# Changing a nanobody against sperm-associated antigen 7 homolog

The target is sperm-associated antigen 7 homolog from Eumalacostraca, a group of crustaceans; the sequence used may be one domain of the protein.

Target sequence: MDLLDSIMSKMAKPPSIDDKQKKLMREQQKVLDEARSKEREELSKFRRQMEQRVHSFILDDRLEKLRLEPMEQVARSVVRDVADVAGLTTYTFGVEGEDRYVMLFKKDYPLDERELHAYRNGLEWDPAQAQRLTAQLAEAQR

Starting nanobody (VHH) sequence: DVQLVESGGGLVQPGGSLRLSCAASESLSSINRLAWYRQGPGEQRELVAVILDNGFTVYADSVKGRFTISRDNAKNMVYLLMSNLRPEDTAVYYCNRNRRPPWGQGTQVTVSS

Structure prediction before any mutation:
Amino acid sequence: MDLLDSIMSKMAKPPSIDDKQKKLMREQQKVLDEARSKEREELSKFRRQMEQRVHSFILDDRLEKLRLEPMEQVARSVVRDVADVAGLTTYTFGVEGEDRYVMLFKKDYPLDERELHAYRNGLEWDPAQAQRLTAQLAEAQR
Amino acid sequence: DVQLVESGGGLVQPGGSLRLSCAASESLSSINRLAWYRQGPGEQRELVAVILDNGFTVYADSVKGRFTISRDNAKNMVYLLMSNLRPEDTAVYYCNRNRRPPWGQGTQVTVSS
């Protein structure tokens, strides 16, 4: 008789589900549910904080735009939703995984493709610079 | 430019209520942002409440929970319902789009014991 065959047949006992395994599975599901609940609470808190920042921005009638700090994609999605409810325009700039951020604009702000181009290339925007560039182009076409 | 004319001010006791009105010379449906400002004696003009064309409202902390801004585009009217008034709410109240001259005459609100 082959000893190896006897050992393998004994070692291949079918697994069974008992009360310990059922209890462990329920406890694992509870941990997952608690983690999801905590994540939702953290996102709700972040949303409320962002709403307060957006309210302050709207109240400050000297500001036409607001650059927010770099954020992860989920946080940026919350920001865009808060801004949409408030009737603000949003654009996203920077590089994913490095400095990707949302910039908010009041609805009536006259966005210019030159301004957007500057932000897309990591530059600041200066209205006086825009006037100089226009004058330089007019001069060059003489 | 749209002309905005304020009315409805007066003398009121502390804890009282008052509704201010602002009549516009043009259709409000083309105007996104409308706001109430106030200027107390010797103070700079400050923003009190904002309403946007989608109905979104924002209030200064000093009036939150006591004041309500609203707009009626069909009547070309903006309103400020003031409740639980305090002596520090005493000011000339102005309606404007974005702190933009010319300002109207304003409407005086006086809260005195």

The site on the target combines helical residues (H55, I58, L59 and D84 to A86) with loop residues (D61, R62, E64, G87, L88 and K106 to D108). Numbering runs sequentially along each chain and follows no antibody scheme. All structures and changes in binding here are computed, not measured. Each mutant is made from the running best, initially the starting design, and compared with it.

1. Binder R99, in CDR3, forms a salt bridge with target D61 and lies near the positive target R62. Is R99G a change I'd regret ordering? Prediction: not really; binding is about the same, and R99 stays. Glycine hardly reaches D61, but binder R100 gains a salt bridge with target E64, which may offset the loss.

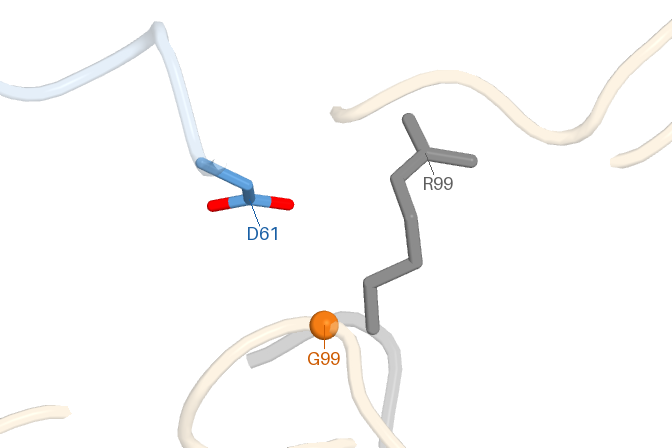
R99G beside target D61, with the old side chain gray, the new one orange and the target blue. Here and below, any dashes link polar atoms that lie close in one sampled model; the description keeps to bonds found in a majority of the models.

2. Binder L52, in CDR2, grazes target A86. Weaker or stronger: the binder with L52M? Prediction: much stronger, and this mutant becomes the running best. Methionine lightly touches target I58, A86, G87 and L88, and binder R99 no longer sits close to target R62. Such faint contacts do not explain so large a gain, though leucine's particular shape may fit this spot poorly.

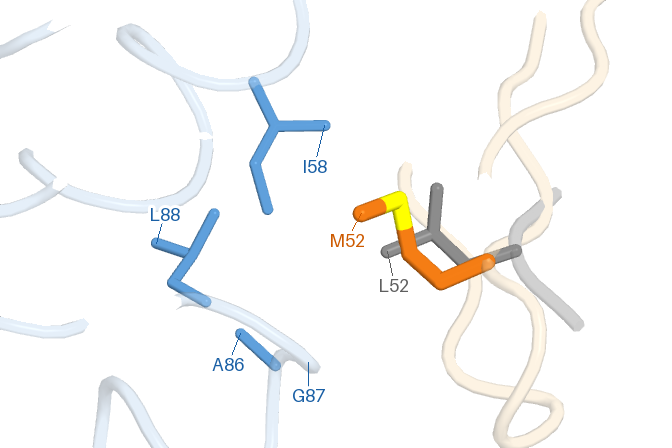
L52M with target I58, A86, G87 and L88.

3. Binder R33, in CDR1, lies near another positive charge, target K106. What's the binding verdict on R33K? Prediction: unfavorable, with weaker binding. Lysine remains close to K106. Since the charge is unchanged, arginine's longer reach or its broad hydrogen-bonding tip may be what matters.

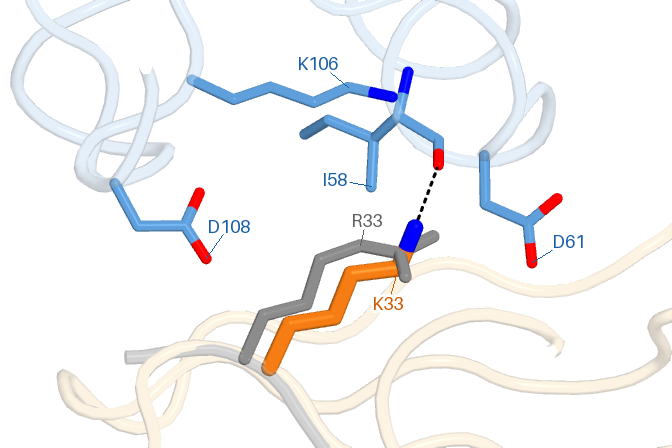
R33K with target I58, D61, K106 and D108.

4. Binder F56, in CDR2, rests against target H55, I58, V85 and A86. Does binding get worse or better with F56D? Prediction: much worse, most likely. The mutant cannot be placed on the target with confidence. A short, charged side chain is probably a poor substitute for a ring covering a largely nonpolar patch.

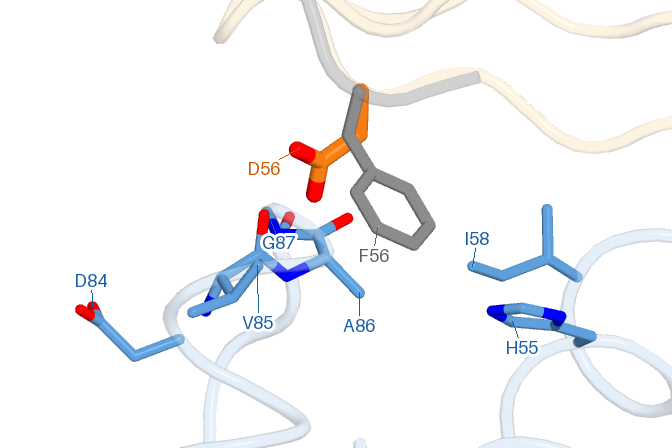
F56D, laid onto the earlier design's pose, with target H55, I58, V85 and A86.

5. Binder R33 has target K106 as a neighbor. Would the R33N mutant bind better or worse than the running best? Prediction: worse. Asparagine only brushes target D108, and binder F56 loses its packing against target I58. Removing a like charge sounds helpful, but the shorter, neutral side chain apparently gives up more than it gains.

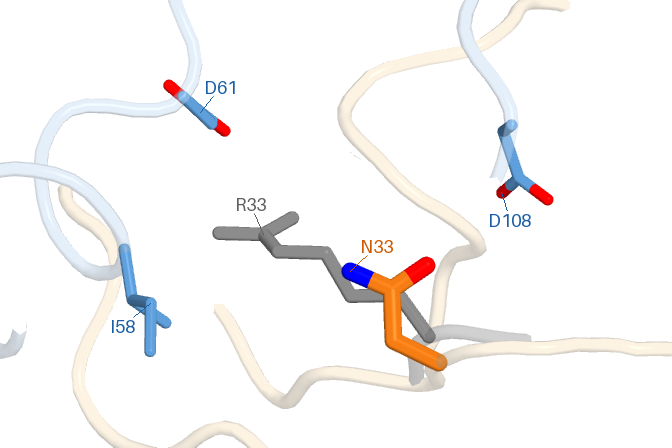
R33N with target I58, D61 and D108.

6. Binder N54, in CDR2, hydrogen-bonds to the backbone of target V85. Would I regret ordering N54L? Prediction: probably; binding gets far worse. Leucine makes no lasting contact with the target. Its side chain cannot form hydrogen bonds, so the lost link to the backbone is the likely cost.

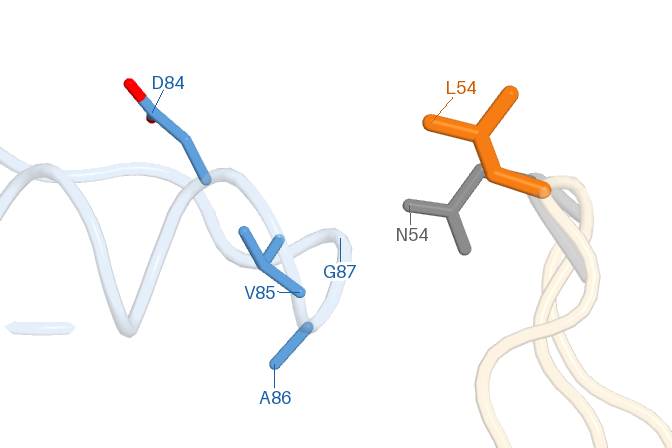
N54L with target D84, V85, A86 and G87.

7. The ring of binder F56 lies across target H55, I58, V85 and A86. Is the binder weaker or stronger with F56I? Prediction: much weaker. No reliable bound arrangement emerges. Isoleucine is also hydrophobic, which suggests that this patch needs the shape of the ring as well as its nonpolar character.

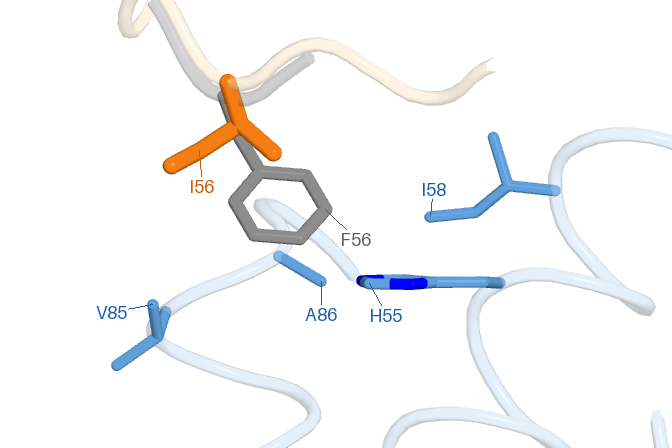
F56I with target H55, I58, V85 and A86.

8. F56W puts a larger ring system where the binder's phenylalanine meets those same target residues. What's the verdict on this change? Prediction: unfavorable, with far weaker binding. The mutant's position on the target is uncertain, so there are no new contacts to read. Tryptophan may be too bulky for a space that phenylalanine fits closely.

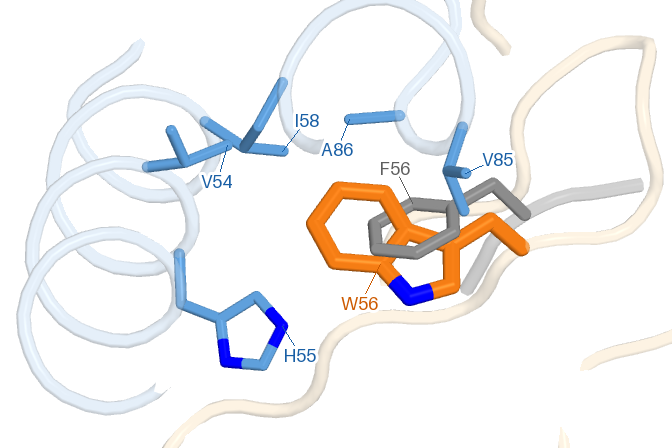
F56W with target V54, H55, I58, V85 and A86.

9. Binder N32, in CDR1, leans on target K107 and hydrogen-bonds to target D108. Can you tell whether binding gets worse or better with N32W? Prediction: most likely neither, so the change is not kept. Tryptophan hydrogen-bonds to the backbone of target G87 and lies against L88, K106, K107 and D108, while binder M52 settles onto target I58. The wider contact may only repay the lost bond to D108 and the cost of fitting a bulky ring.

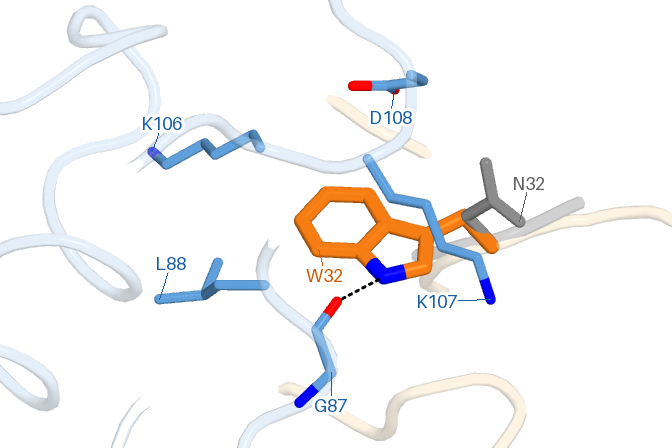
N32W with target G87, L88, K106, K107 and D108.

10. R33E reverses the charge of the binder arginine near target K106. Would this mutant bind better or worse than the running best? Prediction: far worse. The computation yields no trustworthy complex. Glutamate might seem a natural partner for K106, but target D61, E64 and D108 are all acidic and could repel it.

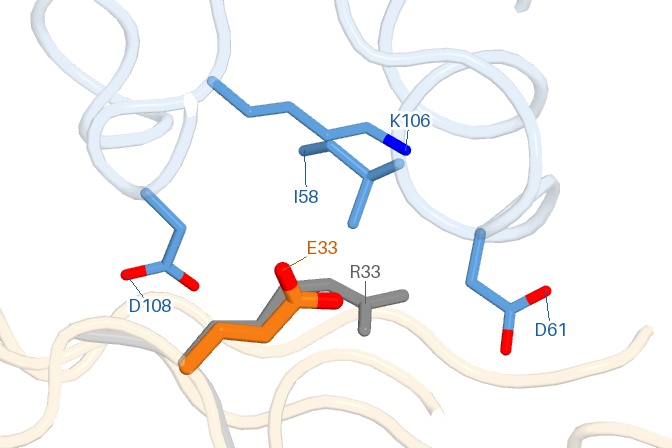
R33E, laid onto the earlier design's pose, with target I58, D61, K106 and D108.

11. Binder D53, in CDR2, forms a salt bridge with target K107. Is D53S an order I'd regret? Prediction: not really; binding is essentially unchanged, and D53 stays. Serine just reaches target D108, while binder N32 gains hydrogen bonds to the backbone of target G87 and K106. Those bonds may compensate, or the salt bridge may contribute little.

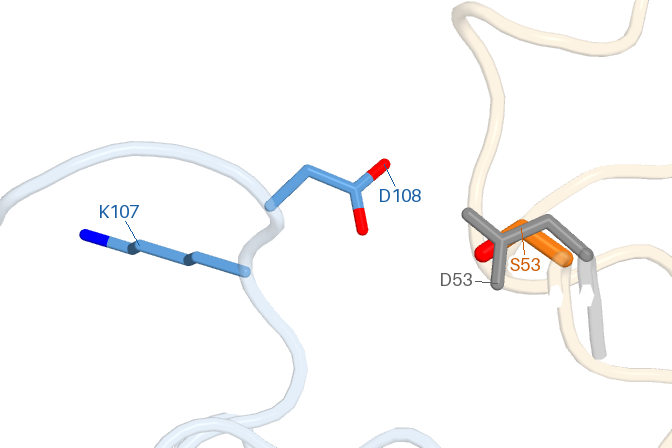
D53S with target K107 and D108.

12. Binder V50, in CDR2, sits against target I58. Weaker or stronger with V50Q? Prediction: weaker. Glutamine makes only slight contact with I58, and binder F56 loses its packing against target H55, although binder M52 now presses on target G87. A longer, polar side chain probably unsettles this nonpolar cluster.

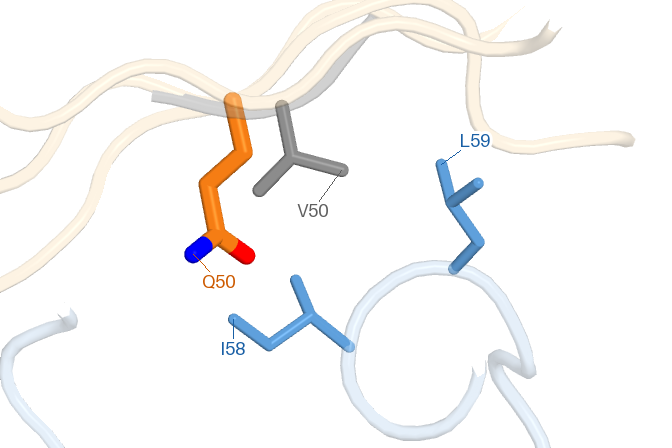
V50Q with target I58 and L59.

13. Binder M52 is in light contact with target I58, A86, G87 and L88. What's the binding verdict on M52V? Prediction: indifferent, with no real change, and M52 stays. Valine skims only A86 and G87. Methionine's reach therefore seems unnecessary, and its advantage over leucine may come from avoiding an awkward fit.

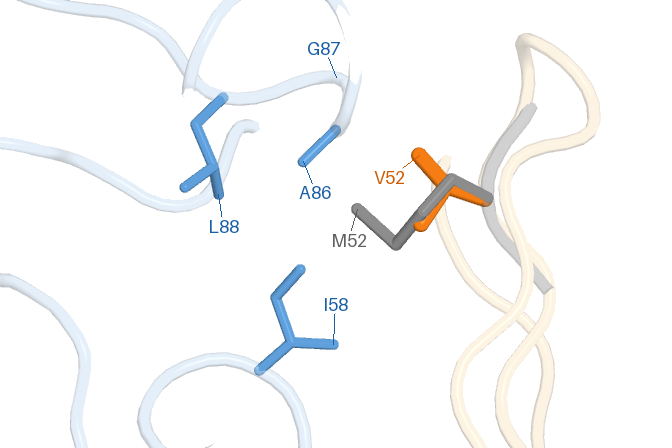
M52V with target I58, A86, G87 and L88.

14. Binder N32 touches target K107 and hydrogen-bonds to target D108. Does binding get worse or better with N32Y? Prediction: much better, most likely, and this mutant becomes the running best. Tyrosine hydrogen-bonds to the backbone of target G87 and K107 and nestles against G87, K106, K107 and D108. Binder M52 gains packing against target I58, while binder D53 loses its salt bridge with target K107. Tyrosine plausibly combines ring packing and backbone bonding with a better fit than tryptophan manages.

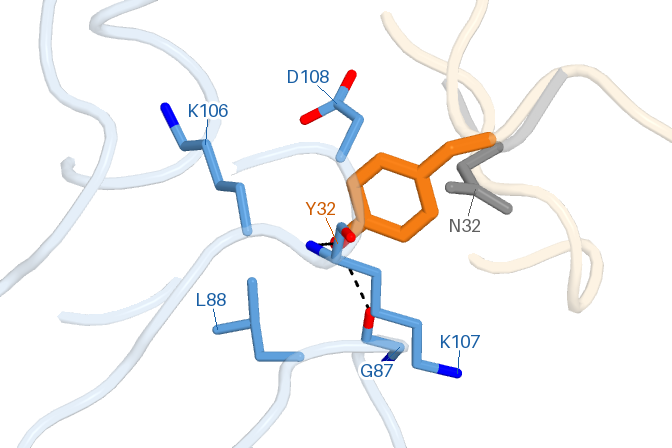
N32Y with target G87, L88, K106, K107 and D108.

15. Binder R99 now lies against target D61 and R62 and forms a salt bridge with D61. Would R99H bind better or worse than the running best? Prediction: about the same, so R99 stays. Histidine keeps both packing contacts, and a backbone hydrogen bond links it to D61. The salt bridge appears to be replaceable.

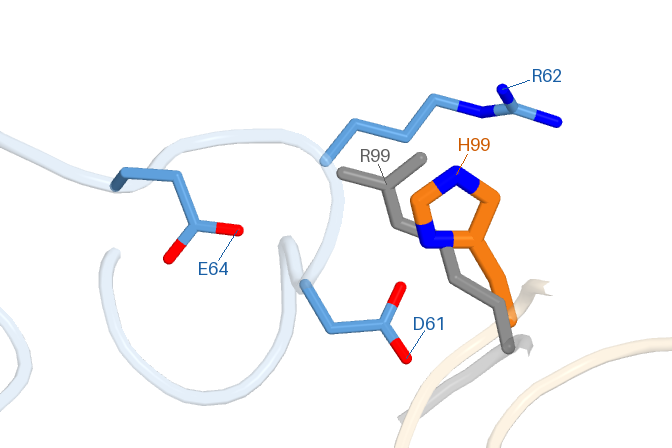
R99H with target D61, R62 and E64.

16. Binder Y59, in CDR2, has only glancing contact with target L59. Would I regret ordering Y59R? Prediction: not really; binding is about the same, and Y59 stays. Arginine touches L59 just as lightly, probably because this position lies at the rim of the interface.

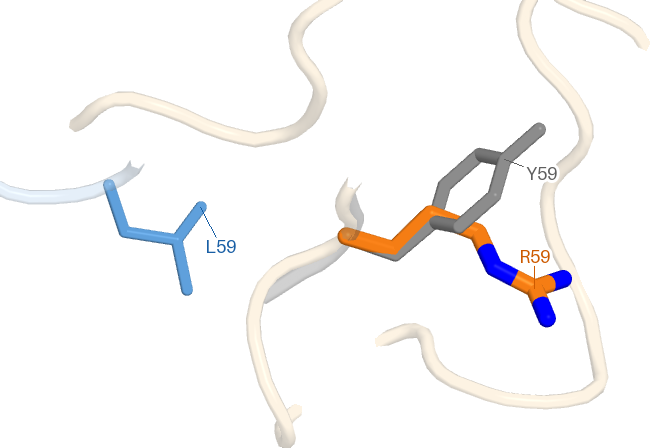
Y59R with target L59.

The best design overall is L52M/N32Y. It is predicted to bind far better than the starting nanobody, and its interface is modelled with confidence.

Final sequence: DVQLVESGGGLVQPGGSLRLSCAASESLSSIYRLAWYRQGPGEQRELVAVIMDNGFTVYADSVKGRFTISRDNAKNMVYLLMSNLRPEDTAVYYCNRNRRPPWGQGTQVTVSS

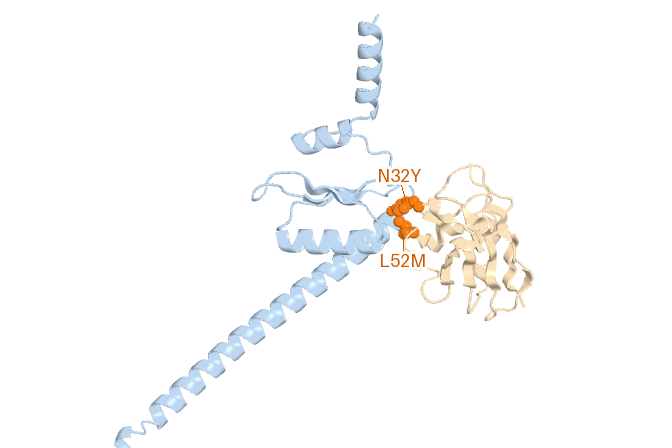
The whole final complex, with the target pale blue, the binder pale orange and the side chains changed by L52M/N32Y as orange spheres.

What does this target want from a binder? Over the target's helical patch of H55, I58, V85 and A86, the predictions favor phenylalanine at binder position 56, with a small nonpolar V50 nearby and N54 bonding to the backbone of target V85. Along the target's loops they favor tyrosine at binder position 32 and arginine at 33, which in the final model forms salt bridges with target E64 and D108. Binder position 52 does better with methionine or valine than with leucine. Binder Y37 and L47 meet target D61, and binder V58 meets target H55, I58 and L59, but no mutant tests their importance.

The predictions tolerate the changes tried at binder positions 53, 59 and 99. They argue against replacing binder F56, even with isoleucine or tryptophan, against putting glutamine at 50 or leucine at 54, and against giving up R33, above all for a negative charge.